Side-chain edits in a nanobody designed against a BolA-like protein

The starting design was a nanobody of 117 residues, modelled with all three CDR loops against a largely helical face of a BolA-like protein. The structures and binding outcomes described here were all computed, with no affinity measurements behind them.

Target sequence: MSEPNVGRTAPAFAPTAAELEAALRDALAPQSLHVSDDSHQHAGHAGAREGGHYSVHLVSERFDGLSRLARHRLVYDAVASWMPRGIHALALTTLTPTEAARSTP

Starting nanobody: QVQLAESGGGLVQPGGSLRLSCSASGGTEGVFLMGWYRQAPGKQRELVASIYLLSKSYTNYADSVKGRFTISRDNVEKRVYLEMNNLKPEDTAVYYCNAKDFDNEYWGQGTQVTVSS

Modelled complex:
């Protein structure tokens, strides 16, 4: 065991979509970013009482060369302080600009 | 498929210490959270401690173990440790390693911890 980590206290409150957007912009400098707070659509859902539900559509050059899992790790790193208590579910779409140009919506 | 291997359980007297270890293997790139749950006979499985395997390692502890148990992680491998100090009879349970990647949750087979005089 080389570097034990005693941990950090996380915020007790769910973030707003604006707070998530700010953190993601700071961390990933996206070319396109959309965050939706889906928590109201999950009222009465078991997970809604344990934290917020969010959808994130993120286009960033920083994803170039990264697997889907590595991209998700970068997103999770950017919002890590909310993960223990503030975020219950996070649905991610993580694309490079090239991939986004190939996708047809 | 991620596989989890626990070790370190056993029988110990009240006030004693144990150290649990868990390692994840197979397809572990996406594993971002590891931890320990426990289940006593006839009771629901409950979180004991967890640690995020992210650049910042936030932890969560059950109130009943704060100050007595410490979770820690390896810097390179997907491996976590639970240092259990000042053990009490109510800590008696099967302890399960748990891991989450972005798609799935995985469980170990469990290791028995028994605190008895």
């Amino acid at each position: 065991m080389s570097e034990p980590n005693v941990g950090r206290t996380a915020p007790a409150f769910a973030p707003t979509a604006a707070e998530l957007e700010a953190a993601l912009r700071d961390a990933l400098a996206p070319q396109s970013l959309h965050v939706s707070d889906d928590s109201h659509q999950h009222a009465g859902h078991a997970g809604a009482r344990e934290g917020g539900h969010y959808s994130v559509h993120l286009v960033s050059e920083r994803f170039d060369g990264l697997s889907r899992l590595a991209r998700h790790r970068l997103v999770y790193d950017a919002v890590a302080s909310w993960m223990p208590r503030g975020i219950h579910a996070l649905a991610l779409t993580t694309l490079t600009p090239t991939e986004a140009a190939r996708s047809t919506p | 498929q991620v596989q989890l291997a626990e070790s370190g359980g056993g029988l110990v007297q009240p006030g004693g210490s144990l150290r649990l270890s868990c390692s994840a293997s197979g397809g572990t790139e996406g594993v971002f959270l590891m931890g320990w749950y426990r289940q006593a006979p006839g009771k629901q499985r409950e979180l004991v401690a967890s640690i995020y395997l992210l650049s910042k390692s936030y932890t969560n502890y059950a109130d009943s173990v704060k100050g007595r148990f410490t979770i820690s992680r390896d810097n390179v491998e997907k491996r976590v440790y639970l240092e259990m100090n000042n053990l009490k009879p109510e800590d008696t349970a099967v302890y399960y390693c748990n891991a989450k990647d972005f798609d799935n949750e995985y469980w170990g087979q469990g290791t028995q911890v028994t605190v008895s005089s």

Residues are numbered sequentially along each chain, without an antibody numbering scheme. The nanobody's F32 in CDR1, L54 in CDR2 and F102 in CDR3 gathered around the target's Y76, while its Y52 and Y58 lay against the stretch from target A80 to P84. CDR2 also reached the target's N-terminal segment. Each variant was compared with its parent, the best design up to that point.

The first variant combined V31I and L33I in CDR1. The V31 backbone had hydrogen-bonded to target R73, and L33 had no steady contact. The variant was predicted to bind worse and could not be placed with confidence. Isoleucine can make the same backbone bond, so an effect on loop shape is possible, though the contacts give no explanation.

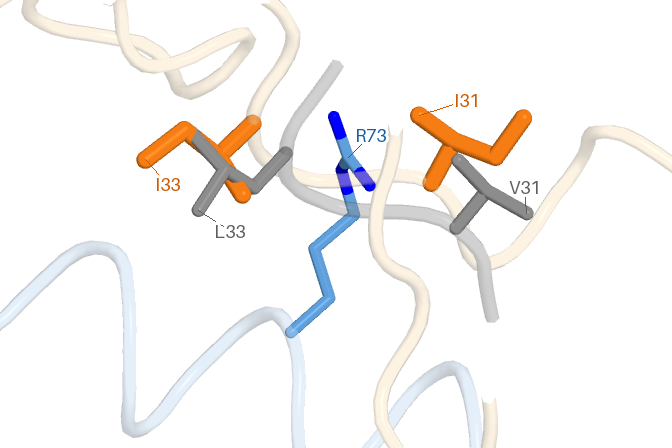
V31I and L33I near target R73, with old side chains in gray, new ones in orange and target residues in blue. In every panel, a dashed line is a polar contact in that particular model; a bond that most other predictions lack is treated as absent in the text.

Y52W and F102W enlarged two aromatic residues. Y52 had touched target M83 and P84 and hydrogen-bonded to the M83 backbone, while F102 lay against target L69, H72, R73 and Y76. The predicted effect was strongly negative, and no reliable pose emerged. Either indole may have been too bulky for its site.

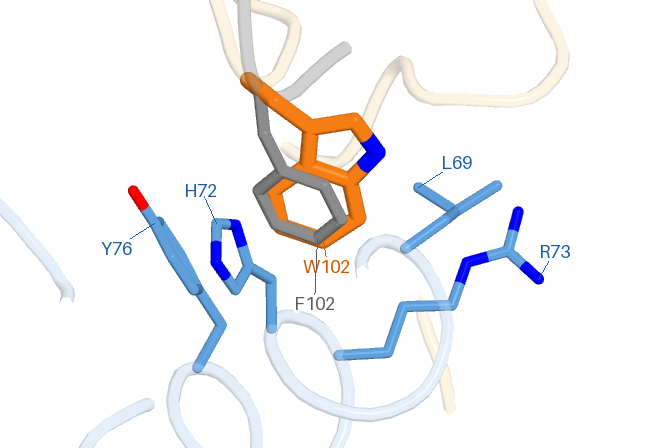
F102W beside target L69, H72, R73 and Y76.

Next came F32Y and L54F. F32 had rested on target Y76, and L54 on target Y76 and D77. This variant was a far better predicted binder and became the parent. The pose shifted, with Y32 touching target Y76 and M83, and F54 meeting R73 and Y76. The nanobody's L33 reached target P84, and its Y52 moved its hydrogen bond from the backbone of target M83 to that of Y76, giving up P84. A backbone bond from nanobody E29 to target R73 was lost. Flat rings suit both arginine and tyrosine neighbors, which may explain the gain, but the two edits shared the credit.

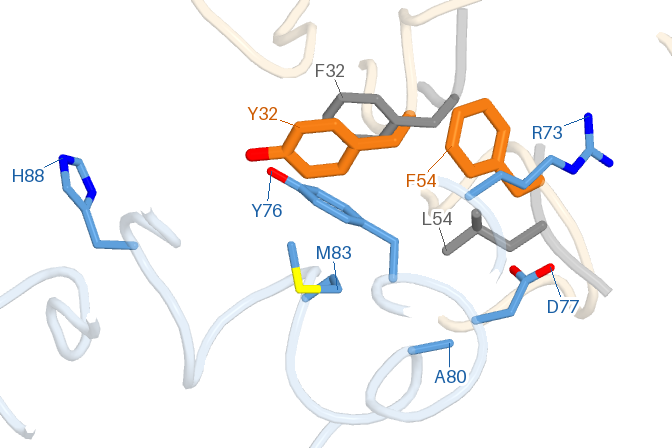
L54F and F32Y among target R73, Y76, D77 and M83.

Y32L and L33F moved the aromatic ring one place along CDR1. Y32 had contacted target Y76 and M83, and L33 had contacted P84. By the model, the variant was much less likely to bind. Its placement was uncertain, suggesting that these neighboring sites could not simply trade side-chain shapes.

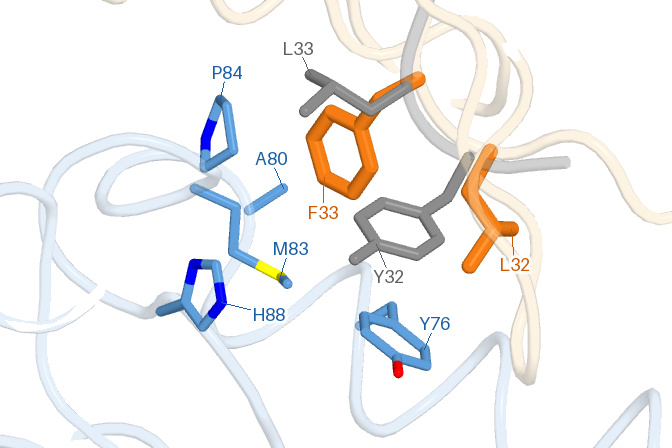
L33F and Y32L near target Y76, M83 and P84.

S57P in CDR2 and D103E in CDR3 changed residues with no steady target contact in the parent. The pair was expected to enhance affinity and was carried forward. Neither new residue made a steady contact either, and the nanobody's T59 and T70 let go of target A10 and V6. The contacts do not explain the improvement, although proline restricts the backbone and might have steadied CDR2.

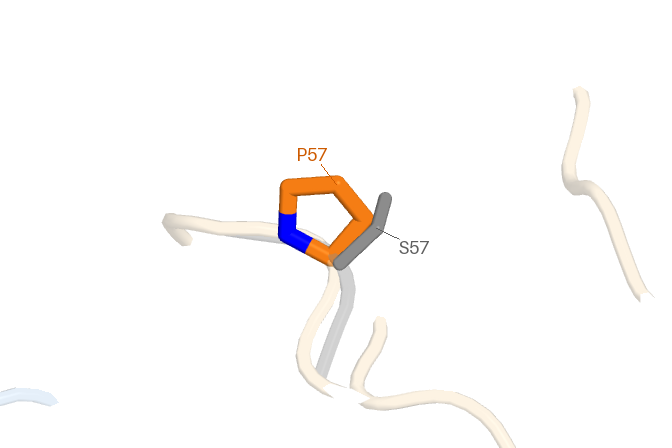
S57P, with no target residue close enough to be drawn.

Y32M and F54Y replaced the ring touching target Y76 and M83 and added a hydroxyl to the one touching R73 and Y76. The result was a poorer predicted binder. M32 kept both partners, but Y54 retained only R73. The hydroxyl may have drawn that ring away from target Y76, or flexible methionine may have fitted less snugly than tyrosine.

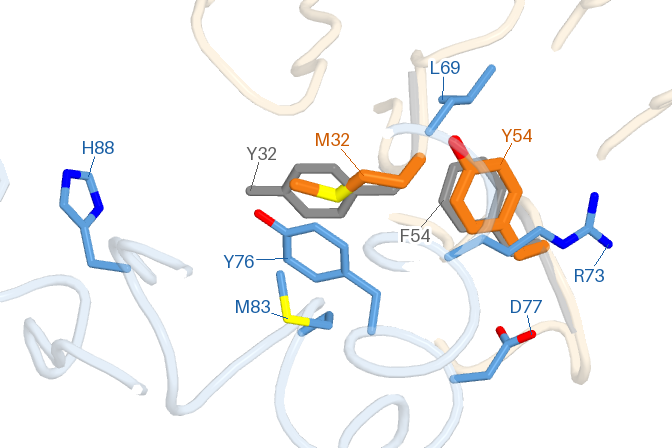
F54Y and Y32M around target R73, Y76 and M83.

Y32W was paired with F102N. Y32 had lain against target Y76 and M83, and F102 against L69, H72 and Y76. Predicted binding was far worse. W32 preserved its contacts, whereas N102 offered only a hydrogen bond to target Y76. Bonds from nanobody S55 to target D77 and from nanobody N60 to the target P84 backbone also disappeared. A small amide probably could not replace the broad nonpolar surface of phenylalanine.

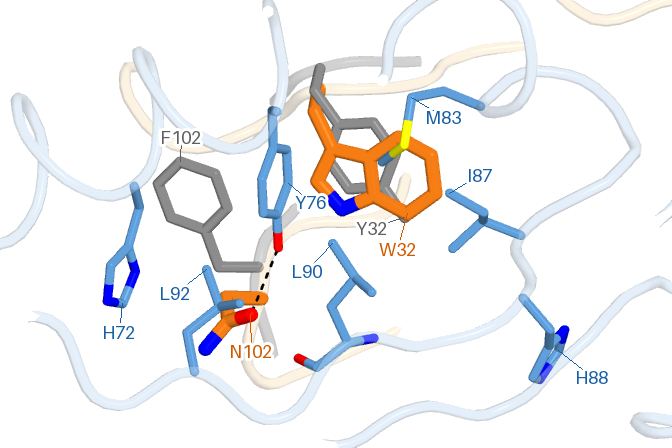
F102N and Y32W near target H72, Y76 and M83.

L33F and F54L exchanged residue types between CDR1 and CDR2. L33 had been touching target M83 and P84, and F54 target R73 and Y76. The exchange was expected to reduce affinity sharply. F33 found no steady partner, and L54 settled on target Y76 and A80 in a shifted pose. The nanobody's E29 and V31 made backbone bonds to target R73, but its Y32 lost M83 and its Y52 lost bonds to the Y76 and D77 backbone. Both original side chains may have helped hold the parent's arrangement.

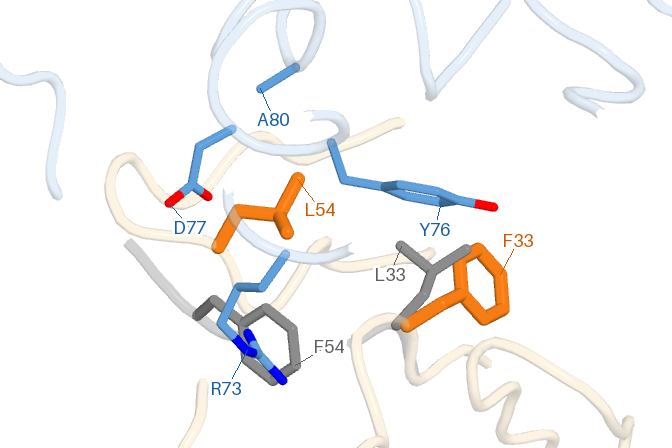
F54L and L33F with target R73, Y76, D77 and A80, the old binder laid onto the new pose.

S50Y and Y52D both fell in CDR2. S50 had only grazed target P84, but Y52 had nestled against target Y76, A80 and M83, hydrogen-bonding to D77 and to the backbone of Y76 and D77. The model made this variant far less likely to bind and gave it no dependable pose. Aspartate removed a well-connected ring and would put negative charge near target D77, while tyrosine at 50 may have added crowding.

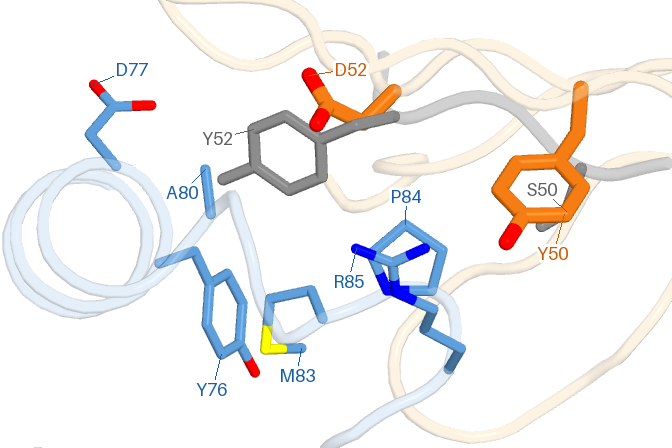
Y52D and S50Y near target Y76, D77, M83 and P84.

Y32G and F54L removed the rings that had flanked target Y76 and reached M83 and R73, respectively. The predicted effect was large and negative. G32 made no steady contact, and although L54 still touched target R73 and Y76, the neighboring S55 lost its backbone bond to target D77. Glycine probably left a gap and loosened CDR1, and leucine may have covered the same partners less well.

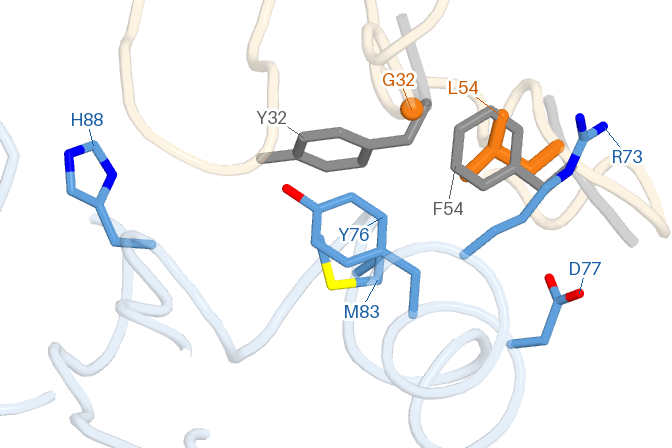
F54L and Y32G around target R73, Y76 and M83.

Y58F and F102Y removed one hydroxyl and added another. Y58 had sat on target A80, S81 and P84, and F102 on L69, H72 and Y76. Despite the small chemical change, the variant was predicted to bind much worse, with no trustworthy placement. Burying a hydroxyl at 102 could have been costly, but the contacts do not settle the cause.

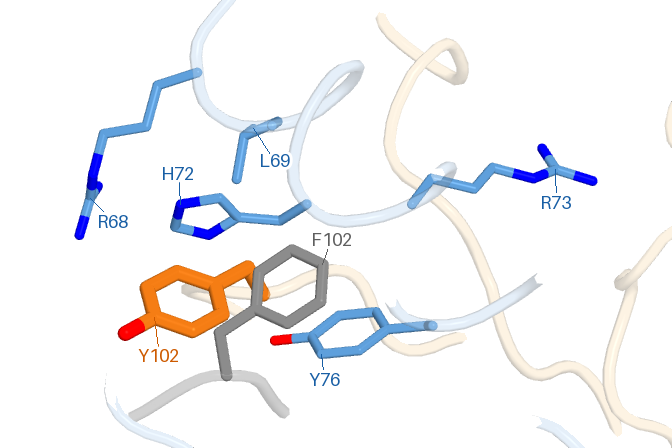
F102Y beside target R68, L69, H72, R73 and Y76.

F54L and P57S restored two starting residues in CDR2. F54 had contacted target R73 and Y76, while P57 had no steady partner. This was a much poorer predicted binder. The pose slid toward the starting arrangement, with S57 hydrogen-bonding to target N5 and the R8 backbone, and L54 touching target Y76 and A80. The nanobody's Y52 returned to the target M83 backbone, its Y32 lost M83 and its L33 lost P84. Evidently Y32 could not hold the parent's pose without these CDR2 residues.

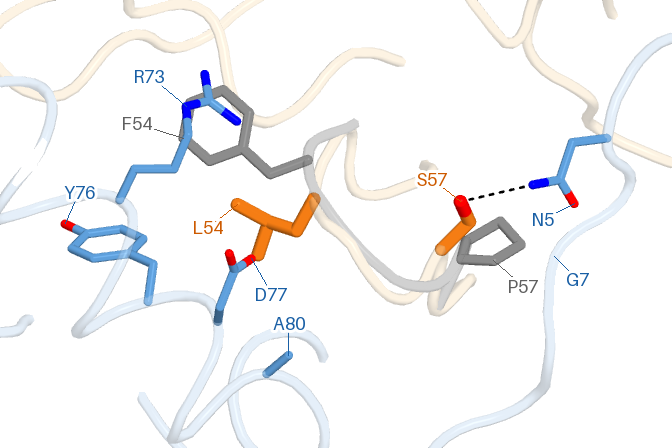
F54L and P57S with target N5, R73, Y76 and A80, the old binder laid onto the new pose.

F54D and T59D put two acids into CDR2. F54 had covered target R73 and Y76, and T59 had just brushed P84. Expected affinity fell steeply, and the pose was unresolved. Aspartate might in principle pair with target R73, but it lacks a ring's surface and could be repelled by nearby target D77.

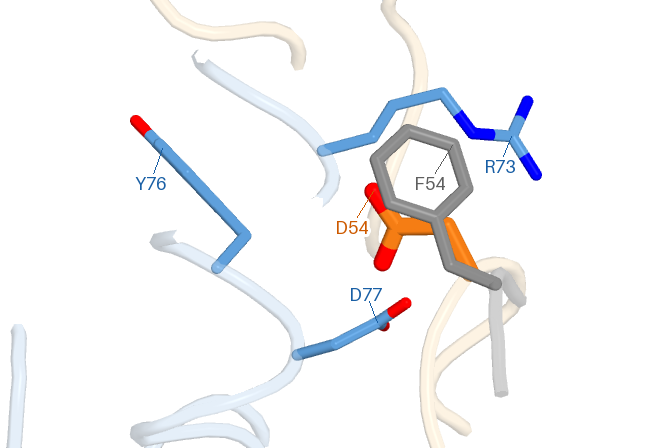
F54D near target R73, Y76 and D77, the variant laid onto the earlier design's pose.

L33V and F102L shrank two hydrophobic residues. L33 had reached target M83 and P84, and F102 had spanned L69, H72 and Y76. The variant was far less likely to bind, by the model, and had no convincing pose. Staying nonpolar was apparently insufficient when reach and shape changed.

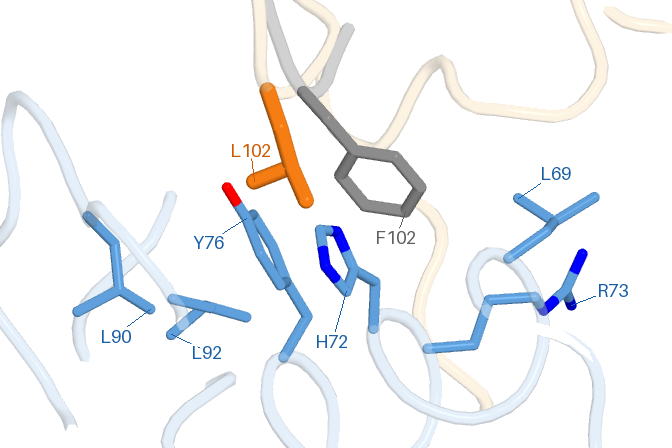
F102L near target L69, H72 and Y76, the variant laid onto the earlier design's pose.

L33T and F54I introduced beta-branched side chains where L33 had met target M83 and P84 and F54 had met R73 and Y76. The predicted effect was strongly negative, leaving the placement uncertain. Threonine is shorter and more polar than leucine, and isoleucine has no flat face, so either could have weakened the packing.

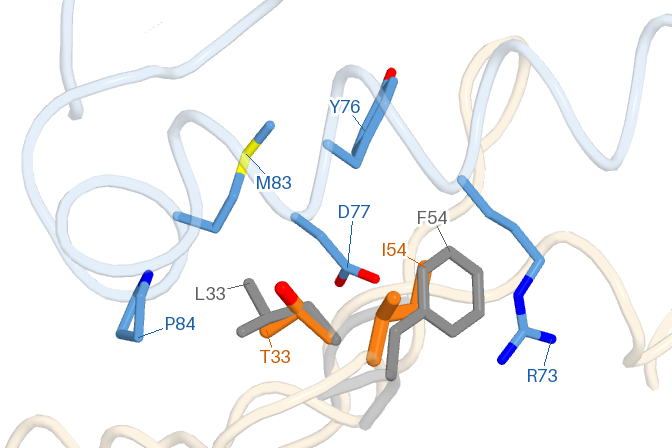
F54I and L33T near target R73, Y76, M83 and P84, the variant laid onto the earlier design's pose.

G30T and Y32A altered CDR1, where G30 had made glancing contact with target L69 and Y32 had touched Y76 and M83. The variant was predicted to bind worse. T30 gained a firmer contact with target L69, while A32 kept Y76 but fell short of M83. The added contact seemingly did not make up for the missing ring.

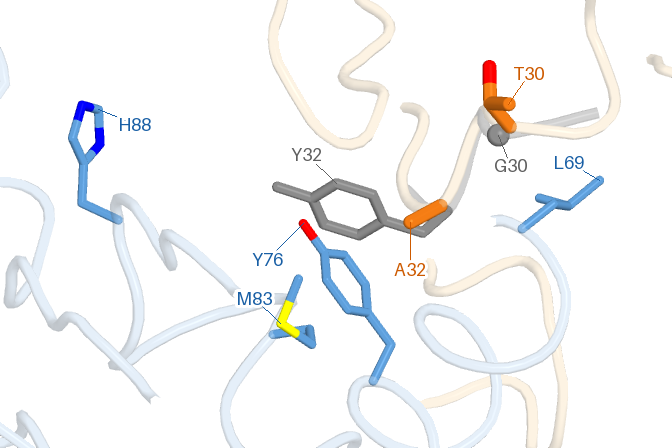
Y32A and G30T near target L69, Y76 and M83.

Y32F and F54L put back the starting residues on either side of target Y76, where Y32 had also touched M83 and F54 had also touched R73. The reversal was expected to reduce affinity greatly. F32 kept both partners, but L54 held only target R73, and nanobody S55 lost its backbone bond to target D77. The nanobody's P57 and K56 now met target R8, the lysine bringing like charges together. Since P57 and E103 remained, they apparently could not substitute for the Y32 and F54 pair.

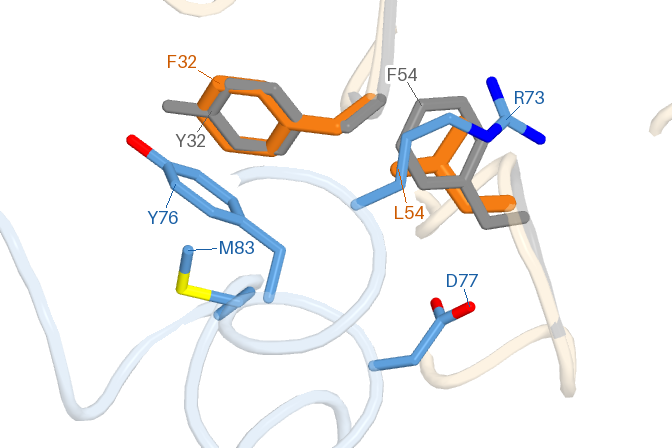
F54L and Y32F with target R73, Y76, D77 and M83, the old binder laid onto the new pose.

The best design overall carried F32Y, L54F, S57P and D103E. It was predicted to bind far better than the starting nanobody, with a confidently modelled interface.

Final nanobody: QVQLAESGGGLVQPGGSLRLSCSASGGTEGVYLMGWYRQAPGKQRELVASIYLFSKPYTNYADSVKGRFTISRDNVEKRVYLEMNNLKPEDTAVYYCNAKDFENEYWGQGTQVTVSS

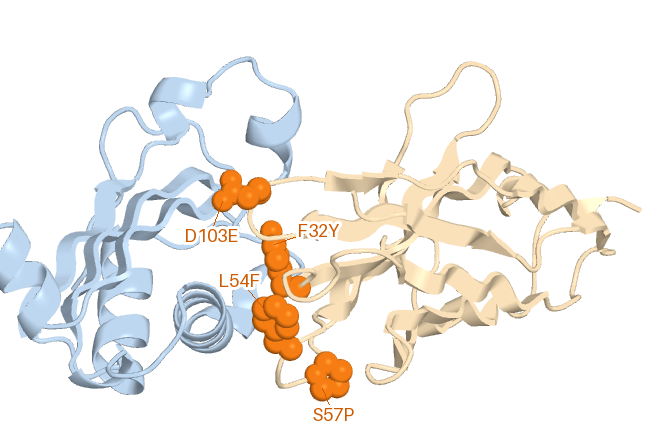
The whole final complex, with the target in pale blue, the nanobody in pale orange and the side chains that differ from the start as orange spheres.

The predictions favored a binder that surrounded target Y76 with aromatic rings. In this nanobody, that meant tyrosine at 32 reaching target M83, phenylalanine at 54 against R73, phenylalanine at 102 against L69 and H72, and tyrosine at 52 combining packing with hydrogen bonds to Y76 and D77. The nanobody's S55 also bonded to target D77, while its L33, Y58 and N60 gathered around target P84. Proline at 57 and glutamate at 103 were favored together without steady contacts.

Because edits always came in pairs, preferences at single positions remain inferences. The predictions argued against replacing the central rings with aliphatic or small polar residues, putting acids near target D77, changing the size or branching of L33, and enlarging F102 or giving it a hydroxyl. They favored close coverage of the target's helical face over extra contacts with its N-terminal segment.